An antibody Fv against an AcrR family regulator from Leptospira

The binder covered a mostly helical surface of its target, an AcrR family transcriptional regulator from an unclassified Leptospira. Two helical stretches and a short loop supplied most of this surface, mixing serines and charged side chains with hydrophobic ones. Nothing was measured in the lab: the structures were modelled, and each effect was judged from a computed assessment of the interface.

The target sequence, possibly one domain of the protein: MQTPKESTKLSILNSAKEEFLEVGFDKASMRKIAKKANVSTSNIYNYFTNKEGILEQLVQSIISSIESGLNHISSDDHVEKRLNFSYETLKNRFNVILFFVDENRDILDLLLFHSNGSVFSNFLEDFTERITQLNIRQINYYKEHKGMQSLVTHDFFIRNLVSFFLNIFVEMIKNKKSKEEILEMEDNFLKFMHYGSKAILLDVNES

The starting heavy and light variable domains: VH: EVQLVESGGGLVQPGGSLRLSCAASEFALSNYAMSWVRQAPGKGLEWVSVIFNIFPPQYADSVKGRFTISRDSSKNTLYLQMNSLRAEDTAVYYCARSFLFRVFAYWGQGTLVTVSS VL: DIQMTQPPSPLFASVGDRVTITCRASQSIGNFLAWYQQKPGKAPKLLIYKANKLQSGVPSRFSGSGSETEFTLTISSLQPDDFATYYCQQTFSTSTTFGQGTKVEIK

Predicted starting complex, target first:
């Protein structure tokens, strides 16, 4: 049950989301958001100091969910799984991300493509870098535990593999591809990623 | 305006227990990664624990197994249950809200926990 | 854990000075570094995130630079309000860690 103040706040948030998606964060204004939400320009400032605060409230739950997923994958509770880098592990991770993206398209669209001029404007680049460094650390850890320290880890190559992996979801949102369309190509994409990566990074021959 | 107010600190004997609270206002606590960060007298900052909206919480090794982070969405309150307390747990305990992966833009004023016989 | 090292405290300075505080990470953390200011009896205040991004409401005399393992916080012209302790924090790993702090004191 919502109070009148909570109902007004939700109306402002929904109106701001629409405005950001239409014109982008940088071109949006508190006056236009207030008009769209049917509140006075002075009254909107009783709820939010500026449009950055509105955007933060719209995206922060998704950012928190993304952080928690990264924390879950990289926790010490998964050390044994890191030593057994399997296709099944890759496929399970891909499916978790796919379903998350499908359920959160509007906010991810906002974050990825309509947040220019905000503190979130480089989110995809920053996320890609964080994932890249995590993968480099995991690969080096695996090599140390398998006696493979002499194999060179190519950071730039890893960066591009991460970008390739994430781009499927970026294109899914941008081109409005259904979850089902992605699932149909999933095995082809993941087999390419998995076996290609193992052959190059872990010195595993084709068989 | 975003506010975080800690309470529940005090003097406790080694081996004792204490529960800290952090009341949040102007935002739904359950939508954010929330952390406890502590500072021993005259020392630097140490991250203690984080709780997320979906996945299990994480703890610093120094407190793992002794401390439990939790929250009550109906009271918009974060908790830290501290068991088997030691002298080195003596600190001011802050709750903090994450901004962009463990960057802490919002902090409470802290609550002092003293572990002394 | 990633260790964050700051120079020994205190750092003595006068109003108007250019103050530089360094921070070193034990391994590469990219640009995932934050800087905090803390005054006695107060909670830390976020100044800089992602090595060089100024938090809203922080004066422009504060700036950050560096990447990978070496980072710098600069105060271009020290003001009376800037005498405080400054902490760096790596935000790269899930087990985030802070430097020991660098106290800026009046000369």
């Amino acid at each position: 049950m919502q109070t009148p103040k909570e109902s007004t706040k939700l109306s402002i948030l929904n109106s701001a989301k629409e405005e950001f998606l239409e014109v982008g964060f940088d071109k949006a204004s508190m006056r236009k958001i207030a008009k769209k939400a049917n509140v006075s320009t002075s009254n909107i400032y009783n709820y939010f100091t500026n449009k950055e605060g509105i955007l933060e409230q719209l995206v922060q739950s998704i950012i928190s969910s993304i952080e928690s997923g990264l924390n879950h994958i990289s926790s010490d509770d998964h050390v044994e799984k890191r030593l057994n880098f399997s296709y099944e592990t890759l496929k399970n991770r891909f499916n978790v991300i796919l379903f998350f993206v499908d359920e959160n398209r509007d906010i991810l669209d906002l974050l990825l493509f309509h947040s220019n001029g905000s503190v979130f404007s480089n989110f995809l680049e920053d996320f890609t870098e964080r994932i890249t460094q995590l993968n480099i650390r995991q690969i080096n850890y695996y090599k140390e535990h398998k006696g493979m320290q002499s194999l060179v880890t190519h950071d730039f190559f890893i960066r591009n593999l991460v970008s390739f992996f994430l781009n499927i979801f970026v294109e899914m949102i941008k081109n409005k591809k259904s979850k089902e369309e992605i699932l149909e190509m999933e095995d082809n994409f993941l087999k390419f990623m998995h076996y290609g990566s193992k052959a190059i990074l872990l010195d595993v021959n084709e068989s | 305006e975003v506010q975080l107010v800690e309470s529940g600190g005090g003097l406790v004997q080694p081996g004792g227990s204490l529960r800290l609270s952090c009341a949040a206002s102007e935002f739904a606590l359950s939508n954010y990664a929330m952390s406890w960060v502590r500072q021993a007298p005259g020392k630097g900052l140490e991250w203690v624990s984080v709780i997320f909206n979906i996945f299990p919480p994480q703890y610093a090794d120094s407190v793992k197994g002794r401390f439990t982070i939790s929250r009550d969405s109906s009271k918009n309150t974060l908790y830290l249950q501290m068991n088997s307390l030691r002298a080195e747990d003596t600190a001011v305990y802050y709750c903090a809200r994450s901004f962009l992966f463990r960057v802490f833009a919002y902090w409470g004023q802290g609550t002092l926990v003293t572990v002394s016989s | 854990d990633i260790q964050m090292t700051q120079p020994p405290s205190p750092l003595f300075a006068s109003v108007g000075d250019r103050v530089t505080i360094t921070c070193r990470a034990s391994q590469s953390i990219g640009n995932f570094l934050a800087w905090y200011q803390q005054k006695p009896g107060k909670a830390p205040k976020l100044l800089i995130y992602k090595a060089n991004k100024l938090q809203s409401g922080v004066p422009s005399r504060f700036s950050g630079s560096g990447s990978e393992t070496e980072f710098t916080l600069t105060i271009s012209s020290l003001q009376p309000d800037d005498f405080a302790t400054y902490y760096c924090q790596q935000t790269f790993s899930t087990s985030t860690t802070f430097g020991q702090g660098t106290k800026v004191e009046i000369k």

Binder residues carry H: for the heavy chain or L: for the light chain, and target residues have no prefix. Numbering is sequential along each chain. Each trial was compared with the parent sequence, meaning the best design up to that point.

The first trial, H:F55→L in CDR-H2, made predicted binding much weaker. The phenylalanine had lain along the helix against S68, G69 and H72. Leucine still reached S68 and H72 but lost G69. Glycine leaves a shallow spot on a helix, which a flat ring probably covered better than a branched side chain could.

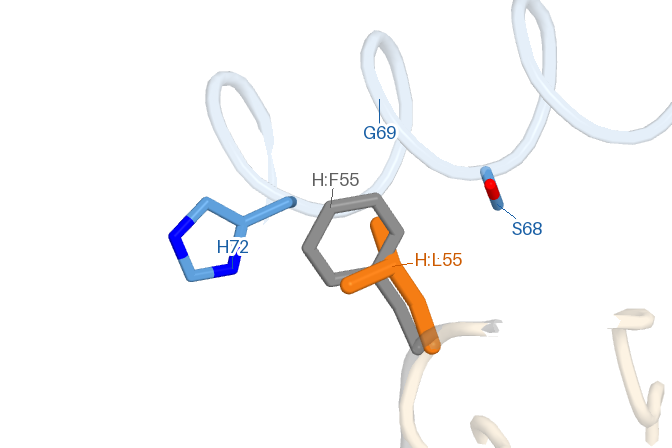
H:F55→L near S68, G69 and H72, with the old side chain gray, the new one orange and target residues blue. Throughout, dashed lines are the polar contacts of just the one model drawn; the text follows the consensus of the predictions, so the two can differ.

With L:T94→V in CDR-L3, predicted binding was essentially unchanged. Threonine and valine have nearly the same shape, and both rested against N71, so the hydroxyl seemed to add little. The starting design remained the parent sequence.

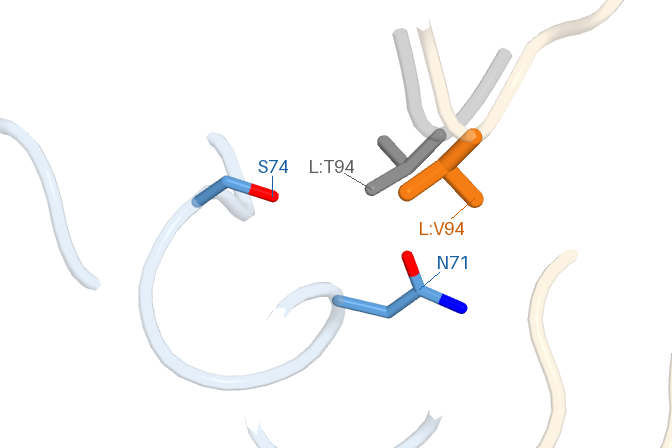
L:T94→V, shown with target residues N71 and S74.

Next door, L:S93→V improved predicted binding. Serine had made no consistent contact, whereas valine just brushed L134 and R137. A little extra nonpolar surface may have suited the target's leucine, but such faint contact did not fully explain the gain, especially as H:N31, H:F99 and L:Y49 each lost a contact. The mutation was carried forward.

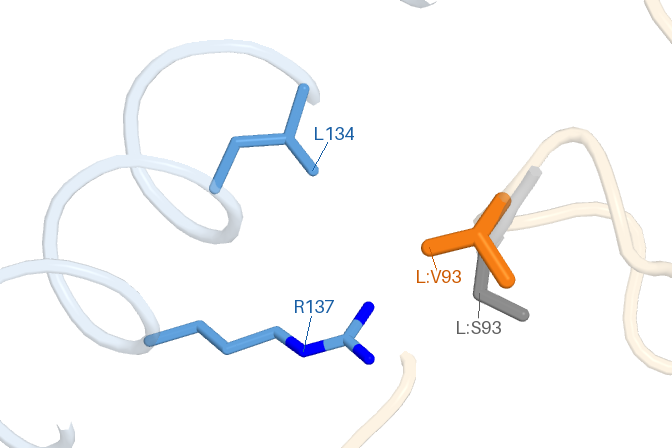
L:S93→V, shown with target residues L134 and R137.

Computed binding went up with L:N31→F in CDR-L1. The asparagine had not engaged the target, but the ring lay against D126 and E129, and H:F99 regained its contact with F120. Even acidic side chains have nonpolar carbons, and the ring plausibly extended the interface over them. The parent sequence now held both L:F31 and L:V93.

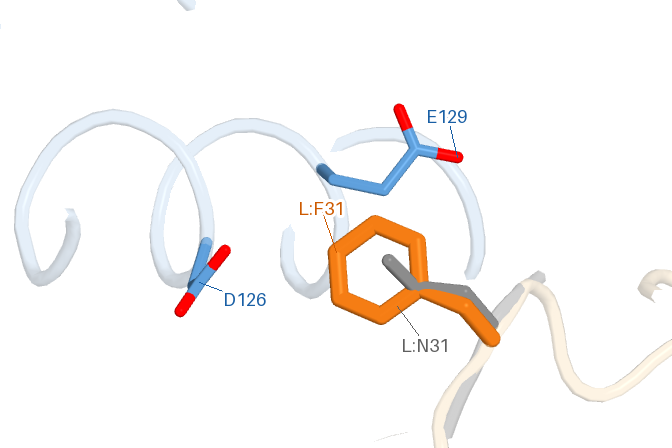
L:N31→F, shown with target residues D126 and E129.

H:F101→V in CDR-H3 sharply reduced predicted binding. The phenylalanine had bridged both helical stretches, touching I63 and E67 on one and F123, F127 and R130 on the other. Valine kept only E67. It was probably too short to reach the hydrophobic residues lining this pocket.

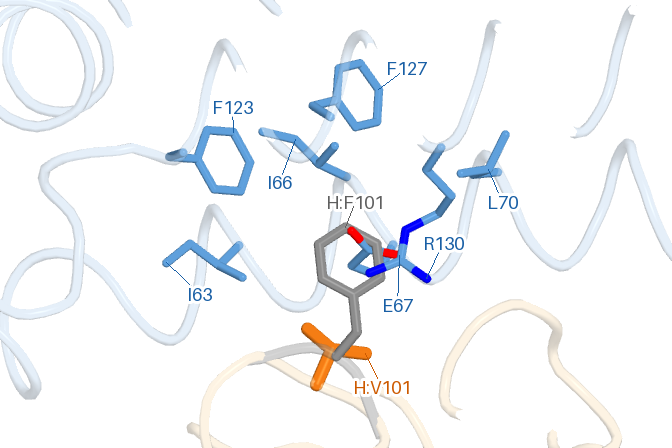
H:F101→V among target residues including I63, E67, F123, F127 and R130.

After L:F32→E in CDR-L1, computed binding went down steeply. The ring had rested against E129 and R130. Glutamate formed a salt bridge with R130, but the packing disappeared, as did the contacts of neighboring L:F31. A new ion pair seemed poor compensation for that surface, particularly with its negative charge close to D126 and E129.

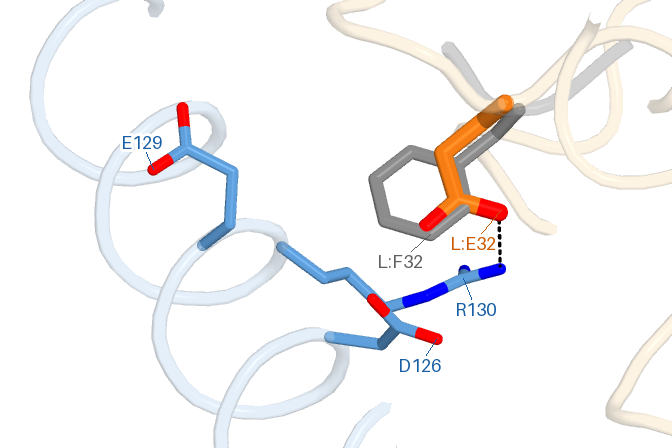
L:F32→E, shown with target residues D126, E129 and R130.

H:E26→W in CDR-H1 left predicted binding about where it was. The backbone hydrogen bond to K9 survived, and another formed to Q57. Backbone bonds need no particular side chain, which may be why so drastic a swap mattered so little. It was not kept.

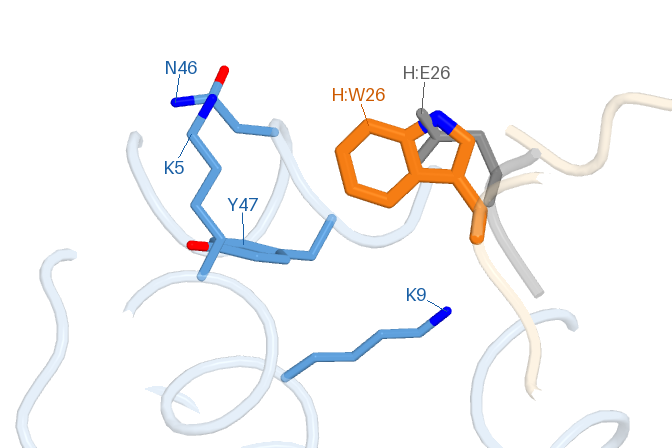
H:E26→W near target residues K5, K9, N46 and Y47.

Predicted binding was far weaker with H:F52→L in CDR-H2. Phenylalanine had spanned E67, S68 and N71, about a turn of helix, while leucine touched only S68. H:F101 also lost contact with F127, suggesting that the ring helped seat the neighboring loop.

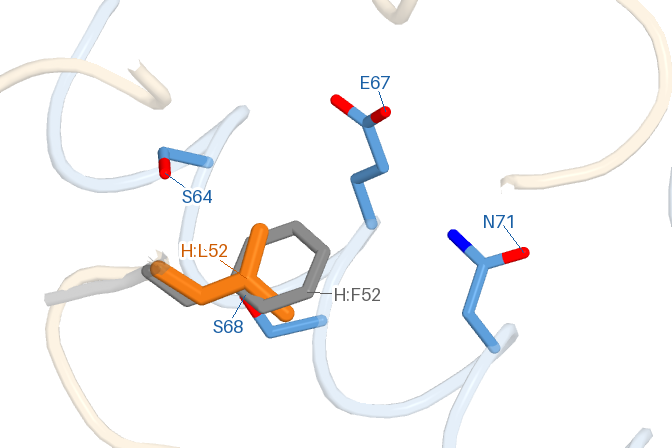
H:F52→L, shown with target residues S64, E67, S68 and N71.

At the same position, H:F52→Y made no appreciable difference to predicted binding. Tyrosine stayed against E67 and S68 and formed hydrogen bonds to E67 and N71. Keeping the ring appeared to be enough, and the new bonds may only have replaced bonds to water. The parent sequence kept phenylalanine.

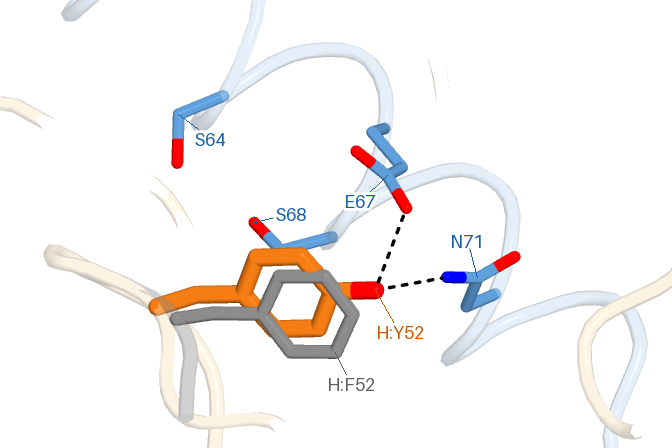
H:F52→Y, shown with target residues S64, E67, S68 and N71.

L:F32→N reduced predicted binding. Asparagine made a hydrogen bond to R130 in place of the ring's packing against E129 and R130, and L:F31 again lost its contacts. Since a neutral replacement also fell short, charge alone could not explain the glutamate result. Losing the ring probably hurt both, with the acid adding a further penalty.

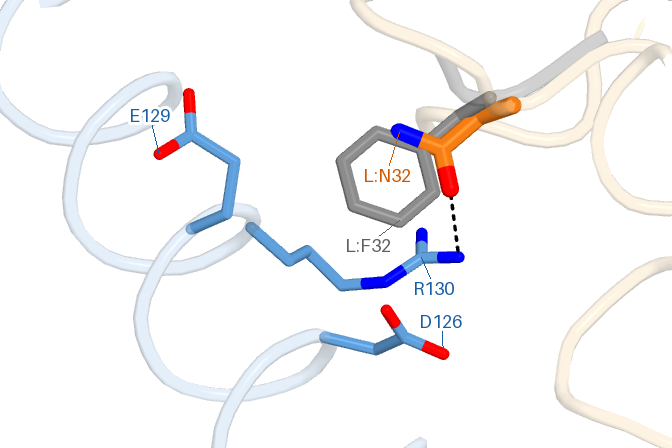
L:F32→N, shown with target residues D126, E129 and R130.

Computed binding went down with H:F101→L. Leucine retained I63, E67 and R130 but missed F123 and F127. The loss was smaller than with valine, consistent with a longer side chain filling more of the pocket while still lacking the ring-to-ring contacts.

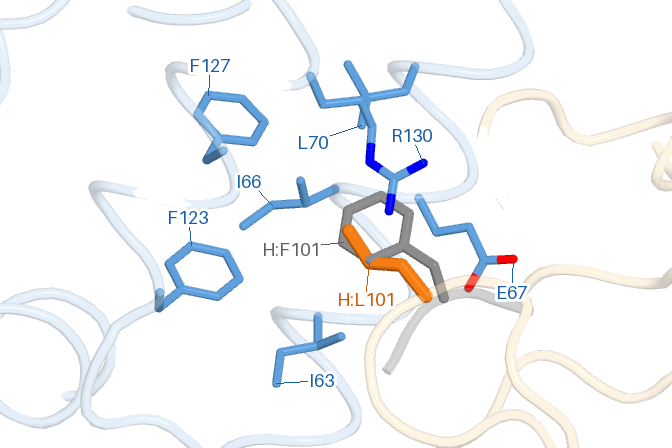
H:F101→L among target residues including I63, E67, F123, F127 and R130.

H:F52→M weakened predicted binding greatly. Like leucine, methionine held only S68, giving up E67 and N71, and H:F101 lost I63 and F127. A greasy side chain did not suffice here, and the flat face shared by phenylalanine and tyrosine was the likely requirement.

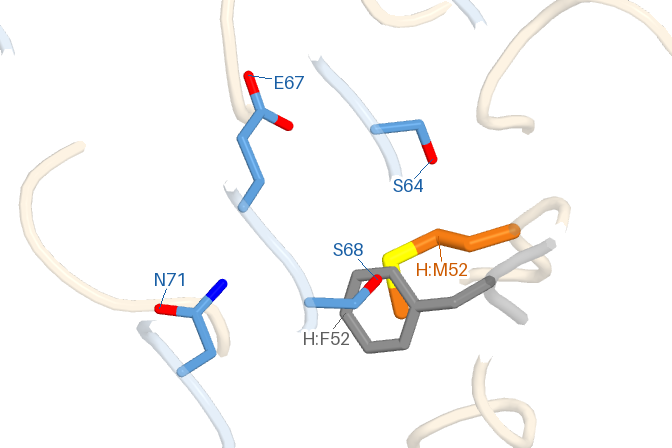
H:F52→M, shown with target residues S64, E67, S68 and N71.

With H:F101→Y, predicted binding was weaker. Tyrosine kept R130 and picked up D126, but no longer touched I63, E67, F123 or F127. The hydroxyl was probably unwelcome in the hydrophobic pocket and displaced the ring toward polar neighbors. The same substitution had been harmless at H:F52, whose surroundings were polar.

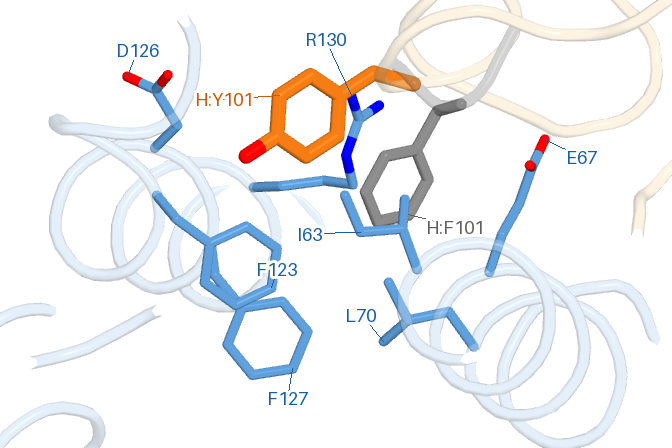
H:F101→Y among target residues including I63, F123, D126, F127 and R130.

Predicted binding held steady after H:Q58→G in CDR-H2. Glutamine had leaned against N71, and glycine made no lasting contact, so that interaction appeared dispensable. With no gain, the mutation was not carried forward.

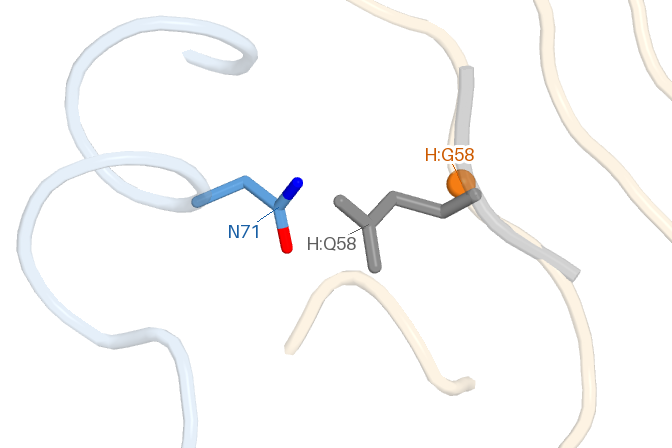
H:Q58→G, shown with target residue N71.

The framework mutation L:Y49→M reduced predicted binding. Tyrosine had only grazed V119, and methionine lost even that, which seemed too little to explain the result. However, H:F101 also lost I63 and E67, and H:F52 lost E67. Tyrosine at this position commonly sits beside CDR-H3, so it may have supported the heavy chain's placement.

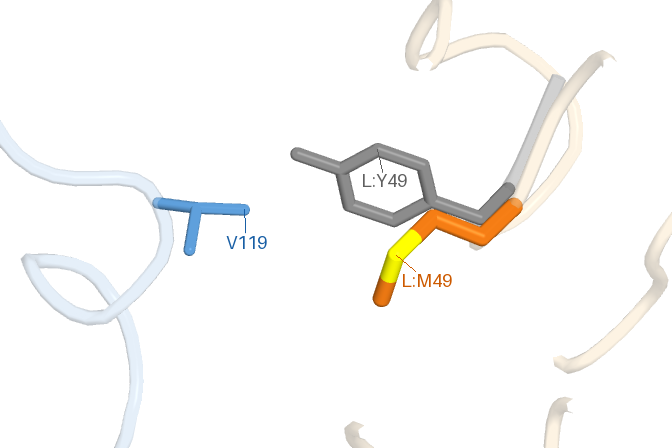
L:Y49→M, shown with target residue V119.

Computed binding went down with L:F31→L. The ring had covered D126 and E129, whereas leucine, like the original asparagine, made no sustained contact. The earlier gain therefore probably came from the ring's reach and shape more than from hydrophobicity alone.

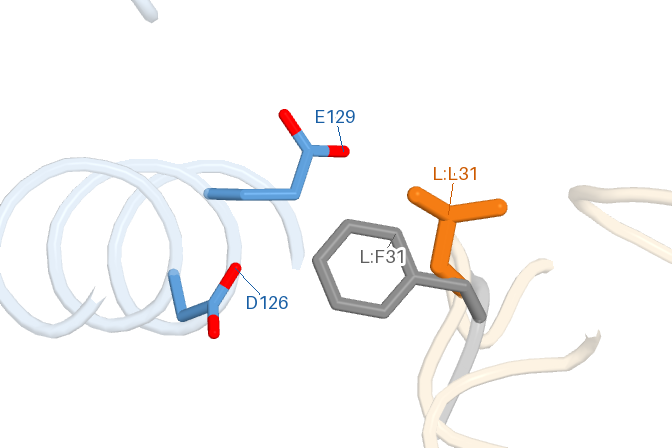
L:F31→L, shown with target residues D126 and E129.

H:Y32→R in CDR-H1 left predicted binding effectively unchanged. Arginine lay against Q60 as tyrosine had, suggesting that another long side chain could do this job. H:F99 lost F120, as it had in other neutral trials, so that contact was a poor guide to outcome. The mutation was not kept.

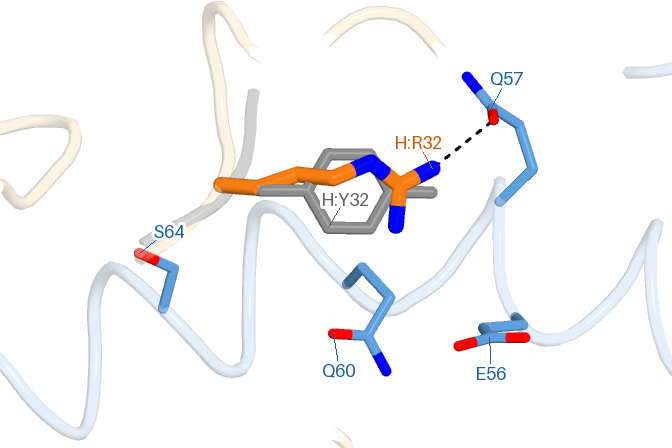
H:Y32→R, shown with target residues E56, Q57, Q60 and S64.

The best design overall was the starting sequence with L:N31→F + L:S93→V. Its predicted binding was much stronger than at the start, and its interface was modelled with confidence.

The final sequences: VH: EVQLVESGGGLVQPGGSLRLSCAASEFALSNYAMSWVRQAPGKGLEWVSVIFNIFPPQYADSVKGRFTISRDSSKNTLYLQMNSLRAEDTAVYYCARSFLFRVFAYWGQGTLVTVSS VL: DIQMTQPPSPLFASVGDRVTITCRASQSIGFFLAWYQQKPGKAPKLLIYKANKLQSGVPSRFSGSGSETEFTLTISSLQPDDFATYYCQQTFVTSTTFGQGTKVEIK

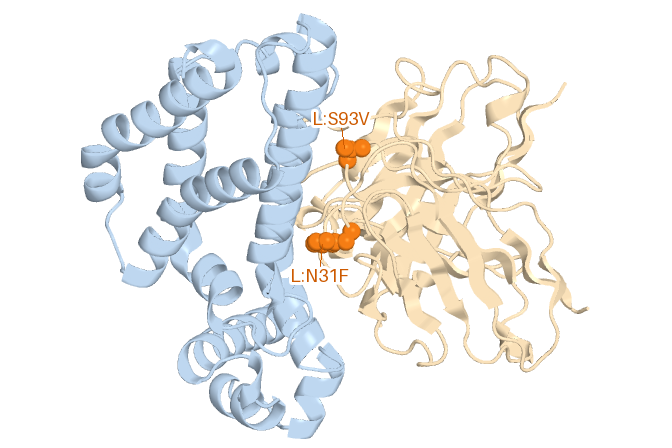
The whole final complex, with the target pale blue, the binder pale orange and the side chains of L:N31→F + L:S93→V as orange spheres.

On this target, the predictions favored aromatic rings laid along and between the helices. They called for phenylalanine at H:101, in the pocket formed by I63, F123 and F127, and for phenylalanine or tyrosine at H:52, across E67, S68 and N71. Phenylalanine also did best among the residues tried at H:55 over G69, at L:32 against E129 and R130, and at L:31 against D126 and E129. Valine was preferred to serine at L:93, and tyrosine to methionine at L:49, both possibly for indirect reasons.

The modelled interface also held salt bridges from H:R97 to E56, H:R102 to E67 and L:K50 to D126, though no trial tested them. H:26, H:32, H:58 and L:94 each tolerated the one replacement tried. The predictions argued against swapping the key rings for aliphatic side chains, adding a hydroxyl at H:101, or trading the ring at L:32 for a polar bond to R130, above all with an acidic side chain.